Designing a minibinder against a DUF2521 family protein

The target is a DUF2521 family protein from Texcoconibacillus texcoconensis.

Target sequence: MSMNMNVITTFGERQRQKQWKFERNILRNLSVQSLRKDVQQQFLRFLPLDQIGQMYVEDYCLDIGVDSYLLGASFSRFGYYGDTAEKTMDRCREQIEEYIDQVKHHLYAWTYGMEVDEEEFVEAGKAFVRRWWMKGFEEGEKQHRLKMH

Starting binder sequence: MSIEHLIVRVFGVVEEGNRSTVKSRLESIFKAAAGSDSLSDSDQKIVDKLAEAIVDGLKNNADDIKDKVFDIIEAN

Folding the sequences together gives this model.
Amino acid sequence: MSMNMNVITTFGERQRQKQWKFERNILRNLSVQSLRKDVQQQFLRFLPLDQIGQMYVEDYCLDIGVDSYLLGASFSRFGYYGDTAEKTMDRCREQIEEYIDQVKHHLYAWTYGMEVDEEEFVEAGKAFVRRWWMKGFEEGEKQHRLKMH
Amino acid sequence: MSIEHLIVRVFGVVEEGNRSTVKSRLESIFKAAAGSDSLSDSDQKIVDKLAEAIVDGLKNNADDIKDKVFDIIEAN
Repeated sequence: MSMNMNVITTFGERQRQKQWKFERNILRNLSVQSLRKDVQQQFLRFLPLDQIGQMYVEDYCLDIGVDSYLLGASFSRFGYYGDTAEKTMDRCREQIEEYIDQVKHHLYAWTYGMEVDEEEFVEAGKAFVRRWWMKGFEEGEKQHRLKMH
Repeated sequence: MSIEHLIVRVFGVVEEGNRSTVKSRLESIFKAAAGSDSLSDSDQKIVDKLAEAIVDGLKNNADDIKDKVFDIIEAN
């Protein structure tokens, strides 16, 4: 498809380009090995999975970890201007809870009716989402400092 | 699956280039050349220096490849 874009980028398009450029820098610095290892250590030891099941659980949880990381990075400007990470995380509470619910729901689908300690799963998911949110927040603060010097 | 999820999964493949495979293969080559199951200290130092140089090259290429992954996915 061909589009005629010979005029100056609109304000909305410029904001999208700035956000994507920021996200590219954030993602470039994400260690995927570390994220996948964290998923393996936190979640797979509780589930009786074969190699294929492990791959599916890892990929889904990795995706949520990426979402958490990007969410933290997207709110990192508040930290750059002086808010604590805890206060900023409160601004994201609904989305963080949604990611925790997504992890929990996915893991429960793989229990196949086994009796599991529900509180342990919820706490592991919460710790995972919050940990990767924090890593994204810290990386985003770093990126803002580099650009604002 | 979002575009960000796809990119990160591809980055996982790029990151899997690994130092241990390079060093292990170099050790096997030098052992075969020496006709021995063990390496002298001097040969081990050469292997270590070669492995480091090769892994550093793969690391630098991995960063370049990540930039290309962004460009390719954005174009498609």

None of these binders has been made or tested, and every structure and binding outcome is a computed prediction.

Problem. In the binder's first helix, E4 rests against target W20, L27 and L70, close to the like-charged E23. Binder K66, in the fourth helix, only grazes target R28 and L30. Is predicted complex formation favoured or disfavoured by E4→Y/K66→V?

Solution. Neither; predicted formation is about the same, and the starting design stays. Y4 keeps the old contacts and hydrogen-bonds to target E23, while V66 meets target W20 and R24. Relief of the charge repulsion may be offset by contacts lost at binder R9 and E15.

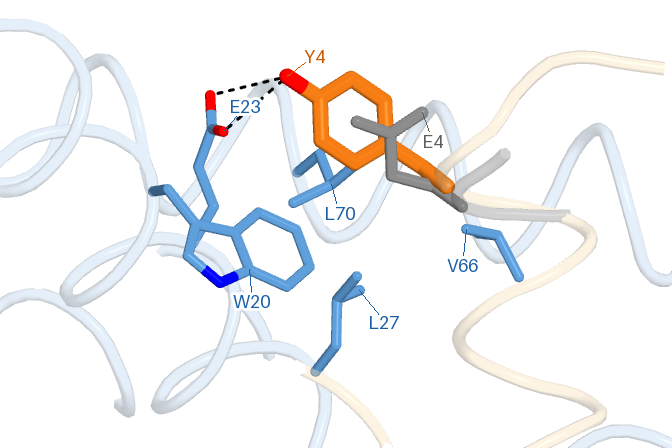
E4→Y beside target W20, E23, L27 and L70, with the old side chain gray, the new one orange and target residues blue. The close-ups each come from a single predicted structure, whose polar contacts are dashed; the text follows the consensus of the predictions, so the two can differ.

Problem. Binder E15, in the first helix, touches target V32 and hydrogen-bonds to the backbone of V32 and Q33. Binder E74, in the fourth, hydrogen-bonds to target W20 and forms a salt bridge with R24. Is E15→L/E74→D bad news for predicted binding?

Solution. Yes, predicted binding suffers, and the mutant is dropped. It has no reliable placement on the target. Leucine's side chain cannot hydrogen-bond and aspartate has less reach than glutamate, so either mutation could be responsible.

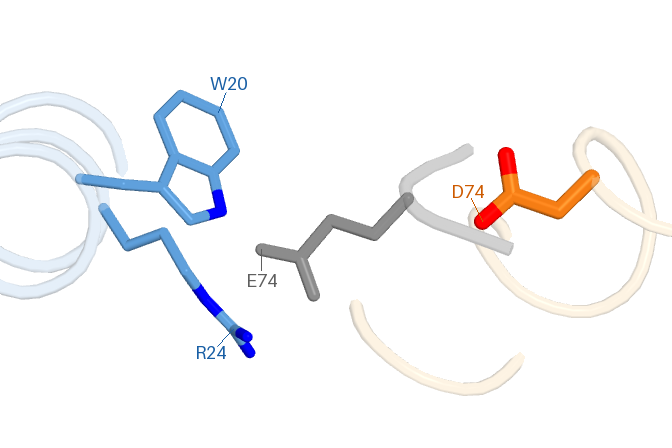
E74→D laid onto the earlier design's pose, with target W20 and R24.

Problem. Binder R9, in the first helix, forms salt bridges with target D59 and D63, while binder E15 holds the target backbone at V32 and Q33. True or false: R9→H/E15→Y is predicted to make a weaker binder.

Solution. True, it is predicted to be weaker, and the starting design stands. The new contacts are uncertain. A short, mostly neutral histidine probably serves the aspartates poorly, though the tyrosine may share the blame.

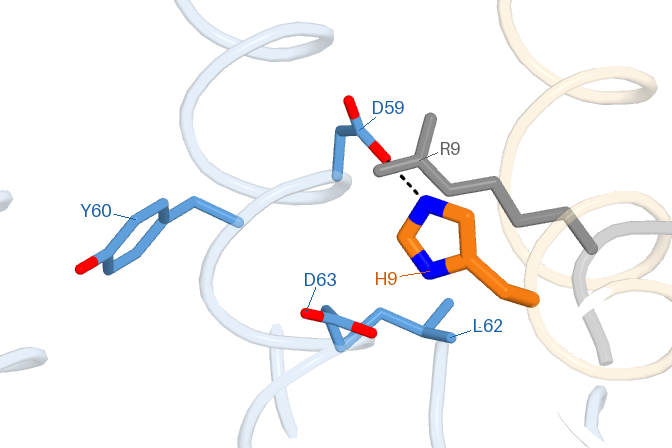
R9→H beside target D59, Y60, L62 and D63.

Problem. Binder H5, in the first helix, lies against target D63, V66 and D67, hydrogen-bonding to D67 and the backbone of D63. Binder E15 meets target V32 and Q33. Does H5→R/E15→D favour or disfavour the modelled complex?

Solution. Neither; modelled binding hardly changes, and the mutations are not kept. The binder shifts, with R5 touching target V66 and forming a salt bridge with target D67. D15 loses the backbone bonds and sits near the like-charged target D59. New contacts, including a backbone hydrogen bond from binder G12 to target R36, may compensate.

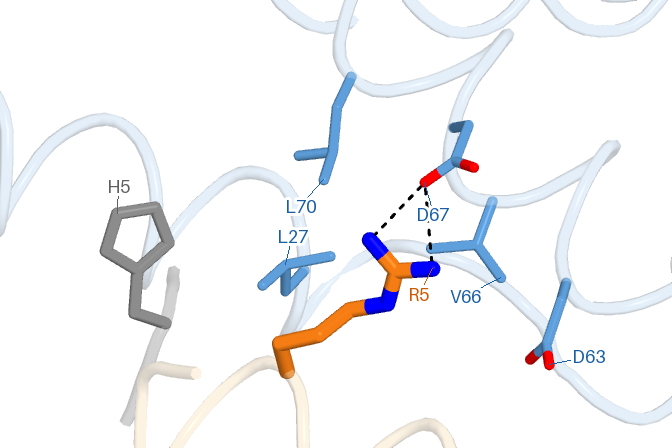
H5→R with the old binder laid onto the new pose, near target D63, V66 and D67.

Problem. Now consider binder H5 alone, with its hydrogen bonds to target D63 and D67 and its contact with V66. Does H5→N spell trouble for predicted binding?

Solution. Yes, binding is predicted to fall, so histidine stays. No dependable arrangement of the complex emerges. Asparagine can hydrogen-bond too, but it probably cannot match the ring's combination of reach and packing.

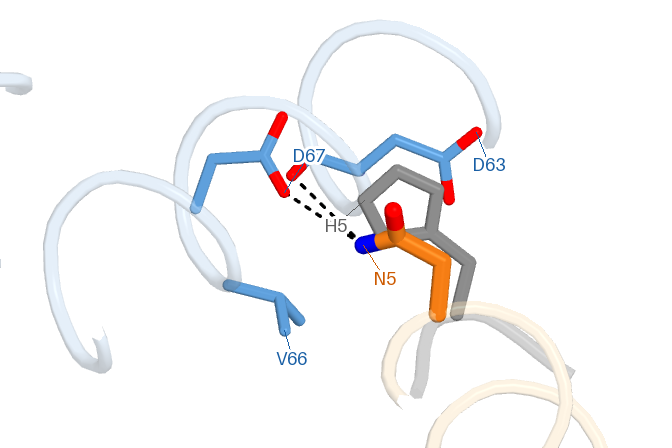
H5→N beside target D63, V66 and D67.

Problem. Binder R9 pairs with target D59 and D63, and binder E15 bonds to target V32 and Q33. True or false: R9→P/E15→Q weakens computed binding.

Solution. True, computed binding is far weaker, and the mutant is discarded. How it would sit is unclear. Proline removes the salt bridges and tends to break helices, making it a likelier cause than the conservative glutamine, although the two are not separated here.

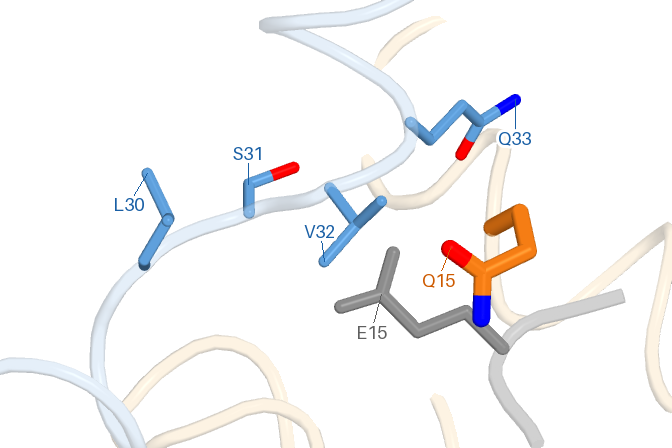
E15→Q laid onto the earlier design's pose, with target L30, S31, V32 and Q33.

Problem. Return to binder E15, on target V32 and Q33, and binder E74, on target W20 and R24. Is complex formation expected to be favoured or disfavoured by E15→Y/E74→N?

Solution. Disfavoured, in the prediction, so the starting design remains the best design so far. The mutant cannot be placed with confidence. Asparagine gives up the charge that pairs with target R24, and tyrosine may fit poorly against the target backbone; either could matter.

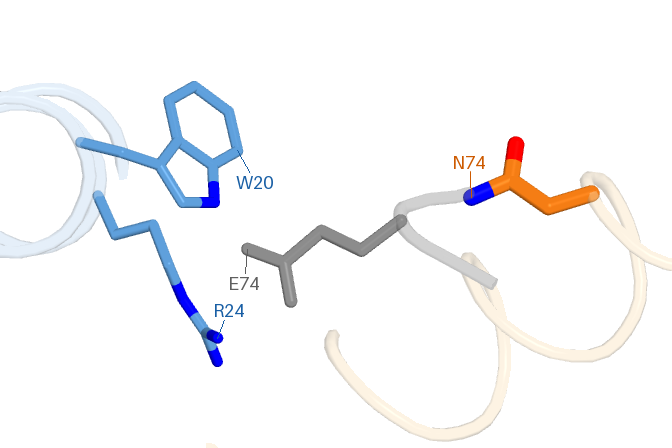
E74→N laid onto the earlier design's pose, with target W20 and R24.

Problem. Binder H5 sits on target V66 and hydrogen-bonds to the acidic target residues D63 and D67. Is H5→K bad news for modelled binding?

Solution. Yes, modelled binding drops, and the mutation is left behind. Its contacts cannot be read reliably, but positive charge alone seems insufficient here. Histidine and arginine both offer flat hydrogen-bonding groups with more reach than asparagine, which may explain why arginine is tolerated, at least alongside E15→D.

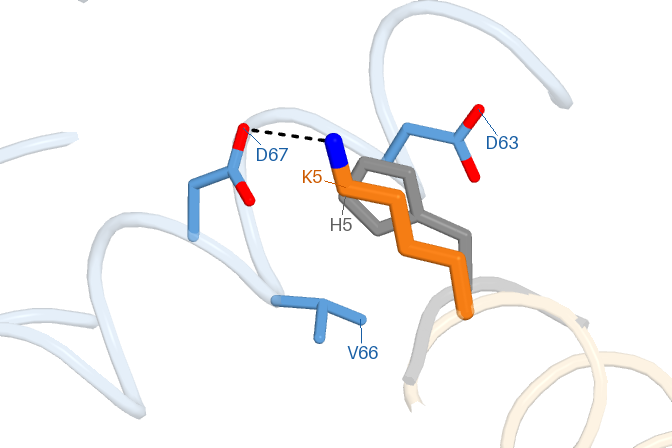
H5→K beside target D63, V66 and D67.

Problem. Binder E4 touches target W20, L27 and L70 near the acidic E23. One helical turn along, binder V8 nestles against target L30, V32 and V66. True or false: E4→Q/V8→F gives a weaker predicted binder.

Solution. False, it is predicted to be far stronger and becomes the best design so far. Q4 hydrogen-bonds to target E23 and still touches L27 and L70. F8 keeps valine's partners and also reaches target S31, L35 and L62. Removing a repulsion and filling a hydrophobic patch are both plausible reasons, and this pair cannot distinguish them.

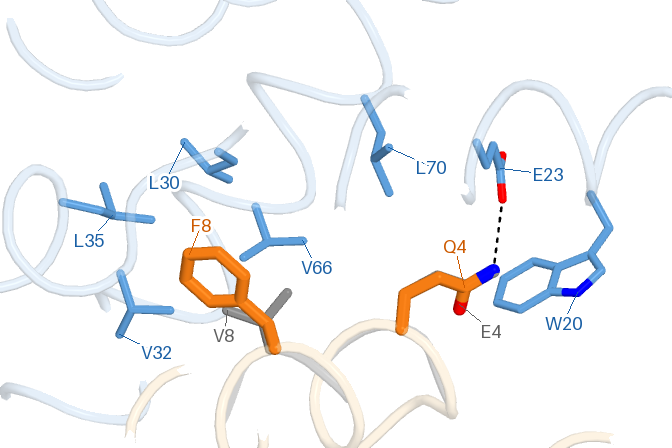
E4→Q/V8→F among target W20, E23, L30, V32, L35, V66 and L70.

Problem. Binder F8 is now surrounded by target L30, S31, V32, L35, L62 and V66. Is the computed complex favoured or disfavoured by F8→Y?

Solution. The computed complex is strongly disfavoured, and tyrosine is rejected. There is no trustworthy pose to inspect. Tyrosine adds only a hydroxyl, which probably finds neither room nor a hydrogen-bond partner in this largely nonpolar site.

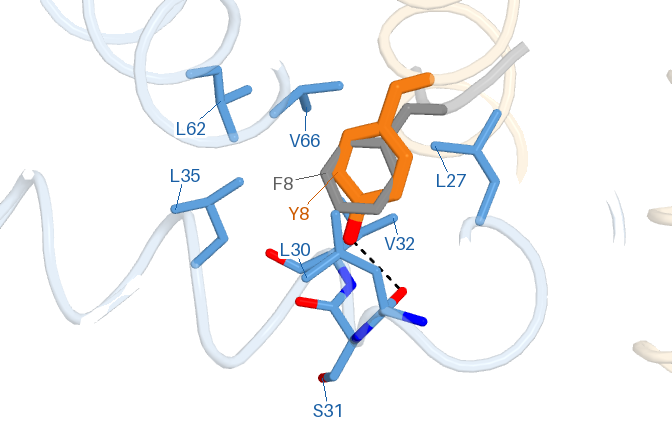
F8→Y among target L30, V32, L35, L62 and V66.

Problem. Binder I3, in the first helix, makes no lasting contact with the target. Binder F70, in the fourth, leans on target W20, R24 and L27. Should we expect I3→K/F70→M to be bad news for binding?

Solution. No, good news: predicted binding rises, and both mutations are carried forward. The binder shifts and M70 rests on target R24. Binder D67 gains a salt bridge and a backbone hydrogen bond to that arginine, while binder Q4 loses its bond to target E23. Flexible methionine may let the helix settle differently, and lysine may suit an exposed position, but neither can be credited alone.

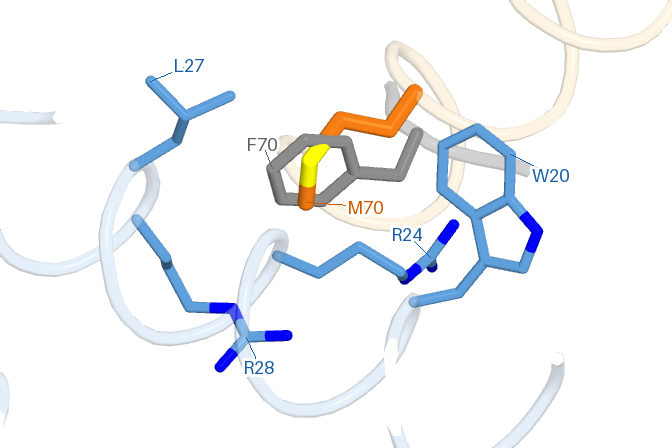
F70→M beside target W20, R24, L27 and R28.

Problem. In this new background, binder F8 still contacts target L30, S31, V32, L35, L62 and V66. True or false: F8→V, which restores the original residue, weakens predicted binding.

Solution. False, predicted binding strengthens, and this is now the best design so far. V8 touches target L30, V32 and V66, while binder Q4 regains its bond to target E23 and binder I7 its contact with target W20. The smaller residue may let the helix seat better in this background. The accumulated gain evidently does not require phenylalanine.

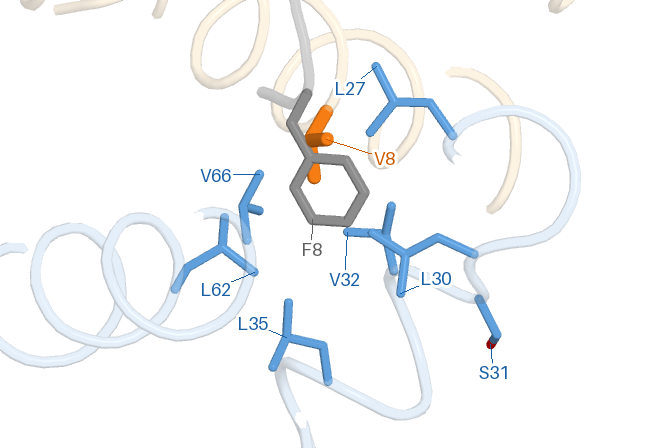
F8→V among target L30, V32, L35, L62 and V66.

Problem. Binder R9 lies along target D59 and pairs its charge with both D59 and D63. Does R9→F favour or disfavour predicted complex formation?

Solution. Formation is predicted to be heavily disfavoured, so arginine stays. The mutant finds no convincing position on the target. This lone mutation suggests that the salt bridges matter, in keeping with the losses in the histidine and proline mutants at this position.

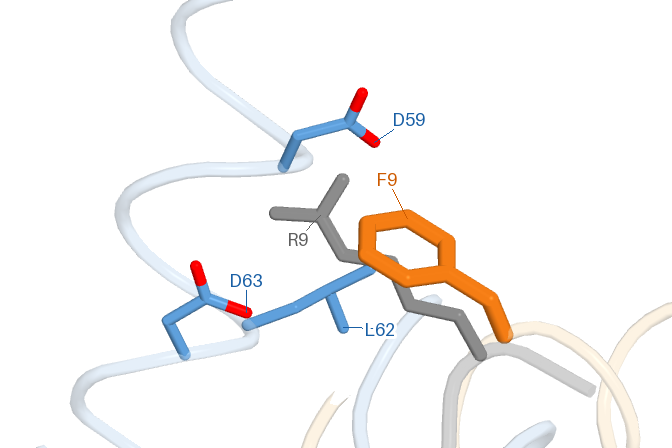
R9→F beside target D59, L62 and D63.

Problem. Binder I7, in the first helix, touches target W20 and L27, and binder E74 touches and hydrogen-bonds to the same tryptophan. Is I7→D/E74→R bad news for computed binding?

Solution. No, the news is neutral: computed binding barely shifts, and the mutant is not adopted. D7 only brushes target L27, and R74 lies against target W20 without the hydrogen bond. New contacts from binder K66 to target R28 and from binder M70 to target L27 may make up the difference.

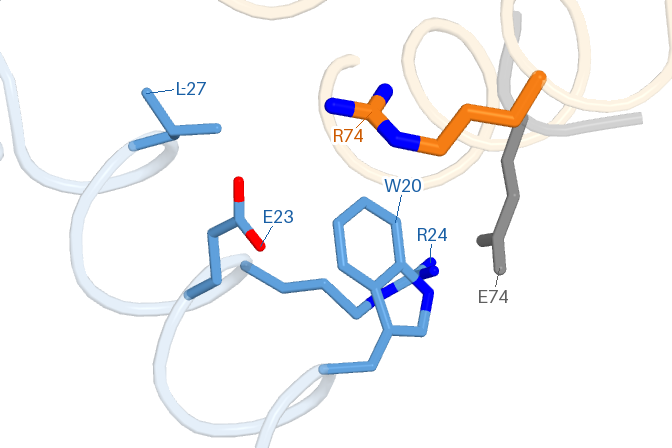
E74→R beside target W20, E23, R24 and L27.

Problem. Binder I7 covers target W20 and L27, and its neighbour V8 covers target L30, V32 and V66. True or false: I7→E/V8→E is expected to weaken binding.

Solution. True, expected binding is much weaker, and the mutant is set aside. Its binding geometry is unresolved. Since an acid at position 7 is tolerated in the previous mutant, the likelier cause is the charge at position 8, which would face hydrophobic side chains.

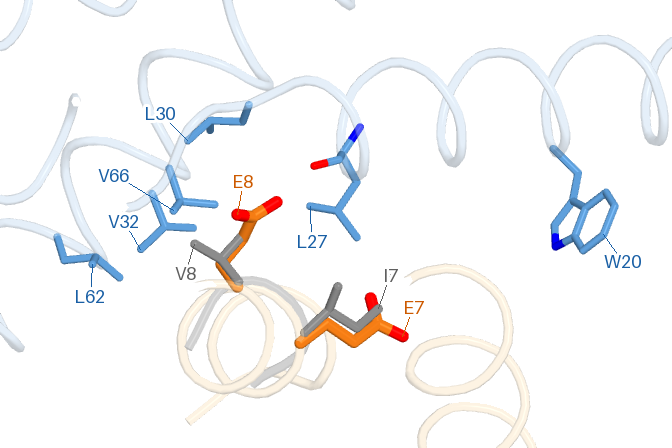
I7→E/V8→E among target W20, L27, L30, V32, L62 and V66.

Problem. Binder V8 meets target L30, V32 and V66, and binder F11, a turn further along, rests on target L27. Is the modelled complex favoured or disfavoured by V8→T/F11→E?

Solution. The modelled complex is sharply disfavoured, and neither mutation is kept. T8 touches target V32, L62 and V66 but leaves L30, while E11 scarcely reaches target L27 and V32. Binder M70 trades target W20 for R28. Polar groups probably cover this hydrophobic surface poorly, though each mutation's share is unknown.

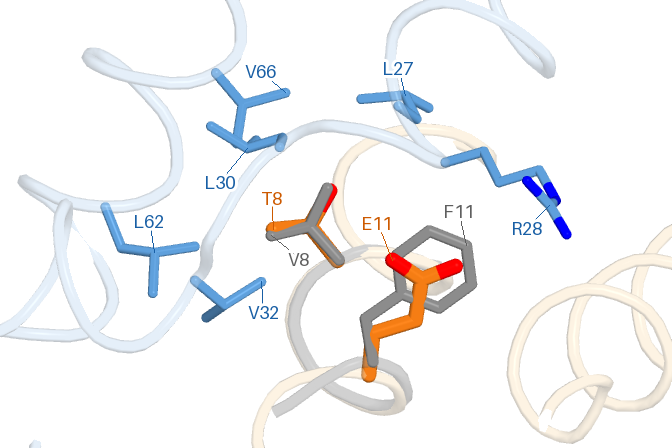
V8→T/F11→E among target L27, R28, L30, V32, L62 and V66.

The best design overall carries I3→K/E4→Q/F70→M and is predicted to bind far better than the starting design, with a confidently modelled interface.

Final binder sequence: MSKQHLIVRVFGVVEEGNRSTVKSRLESIFKAAAGSDSLSDSDQKIVDKLAEAIVDGLKNNADDIKDKVMDIIEAN

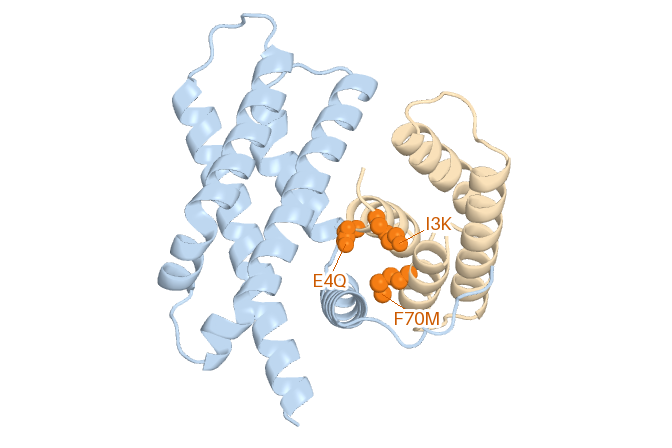
The whole final complex, with the target pale blue, the binder pale orange and the side chains that differ from the start as orange spheres.

What, then, does this target want from a binder? The predictions favour a first helix that lays nonpolar side chains on target L27, L30, V32 and V66, with matched polar residues alongside. Binder position 8 does best when hydrophobic: phenylalanine is accommodated, but valine is better in the final background. Binder I7 and F11 cover target L27, although I7 appears replaceable. Histidine at position 5 and arginine at position 9 suit the acidic stretch of target D59, D63 and D67, and neutral glutamine at position 4 appears to suit target E23.

On the binder's fourth helix, the favoured design sets acidic D67 and D71 against target R24, with binder D67 also reaching target R28, and places M70 and E74 on target W20. Back on the first helix, binder E15 bonds to the target backbone at V32 and Q33. The individual worth of binder K3, Q4, F11, E15, M70 and E74 remains uncertain, because those positions change only in paired mutations.

The predictions argue most directly against tyrosine at binder position 8, phenylalanine at 9, and asparagine or lysine at 5. With less certainty, they also discourage proline within the first helix and polar or charged replacements for V8 and F11.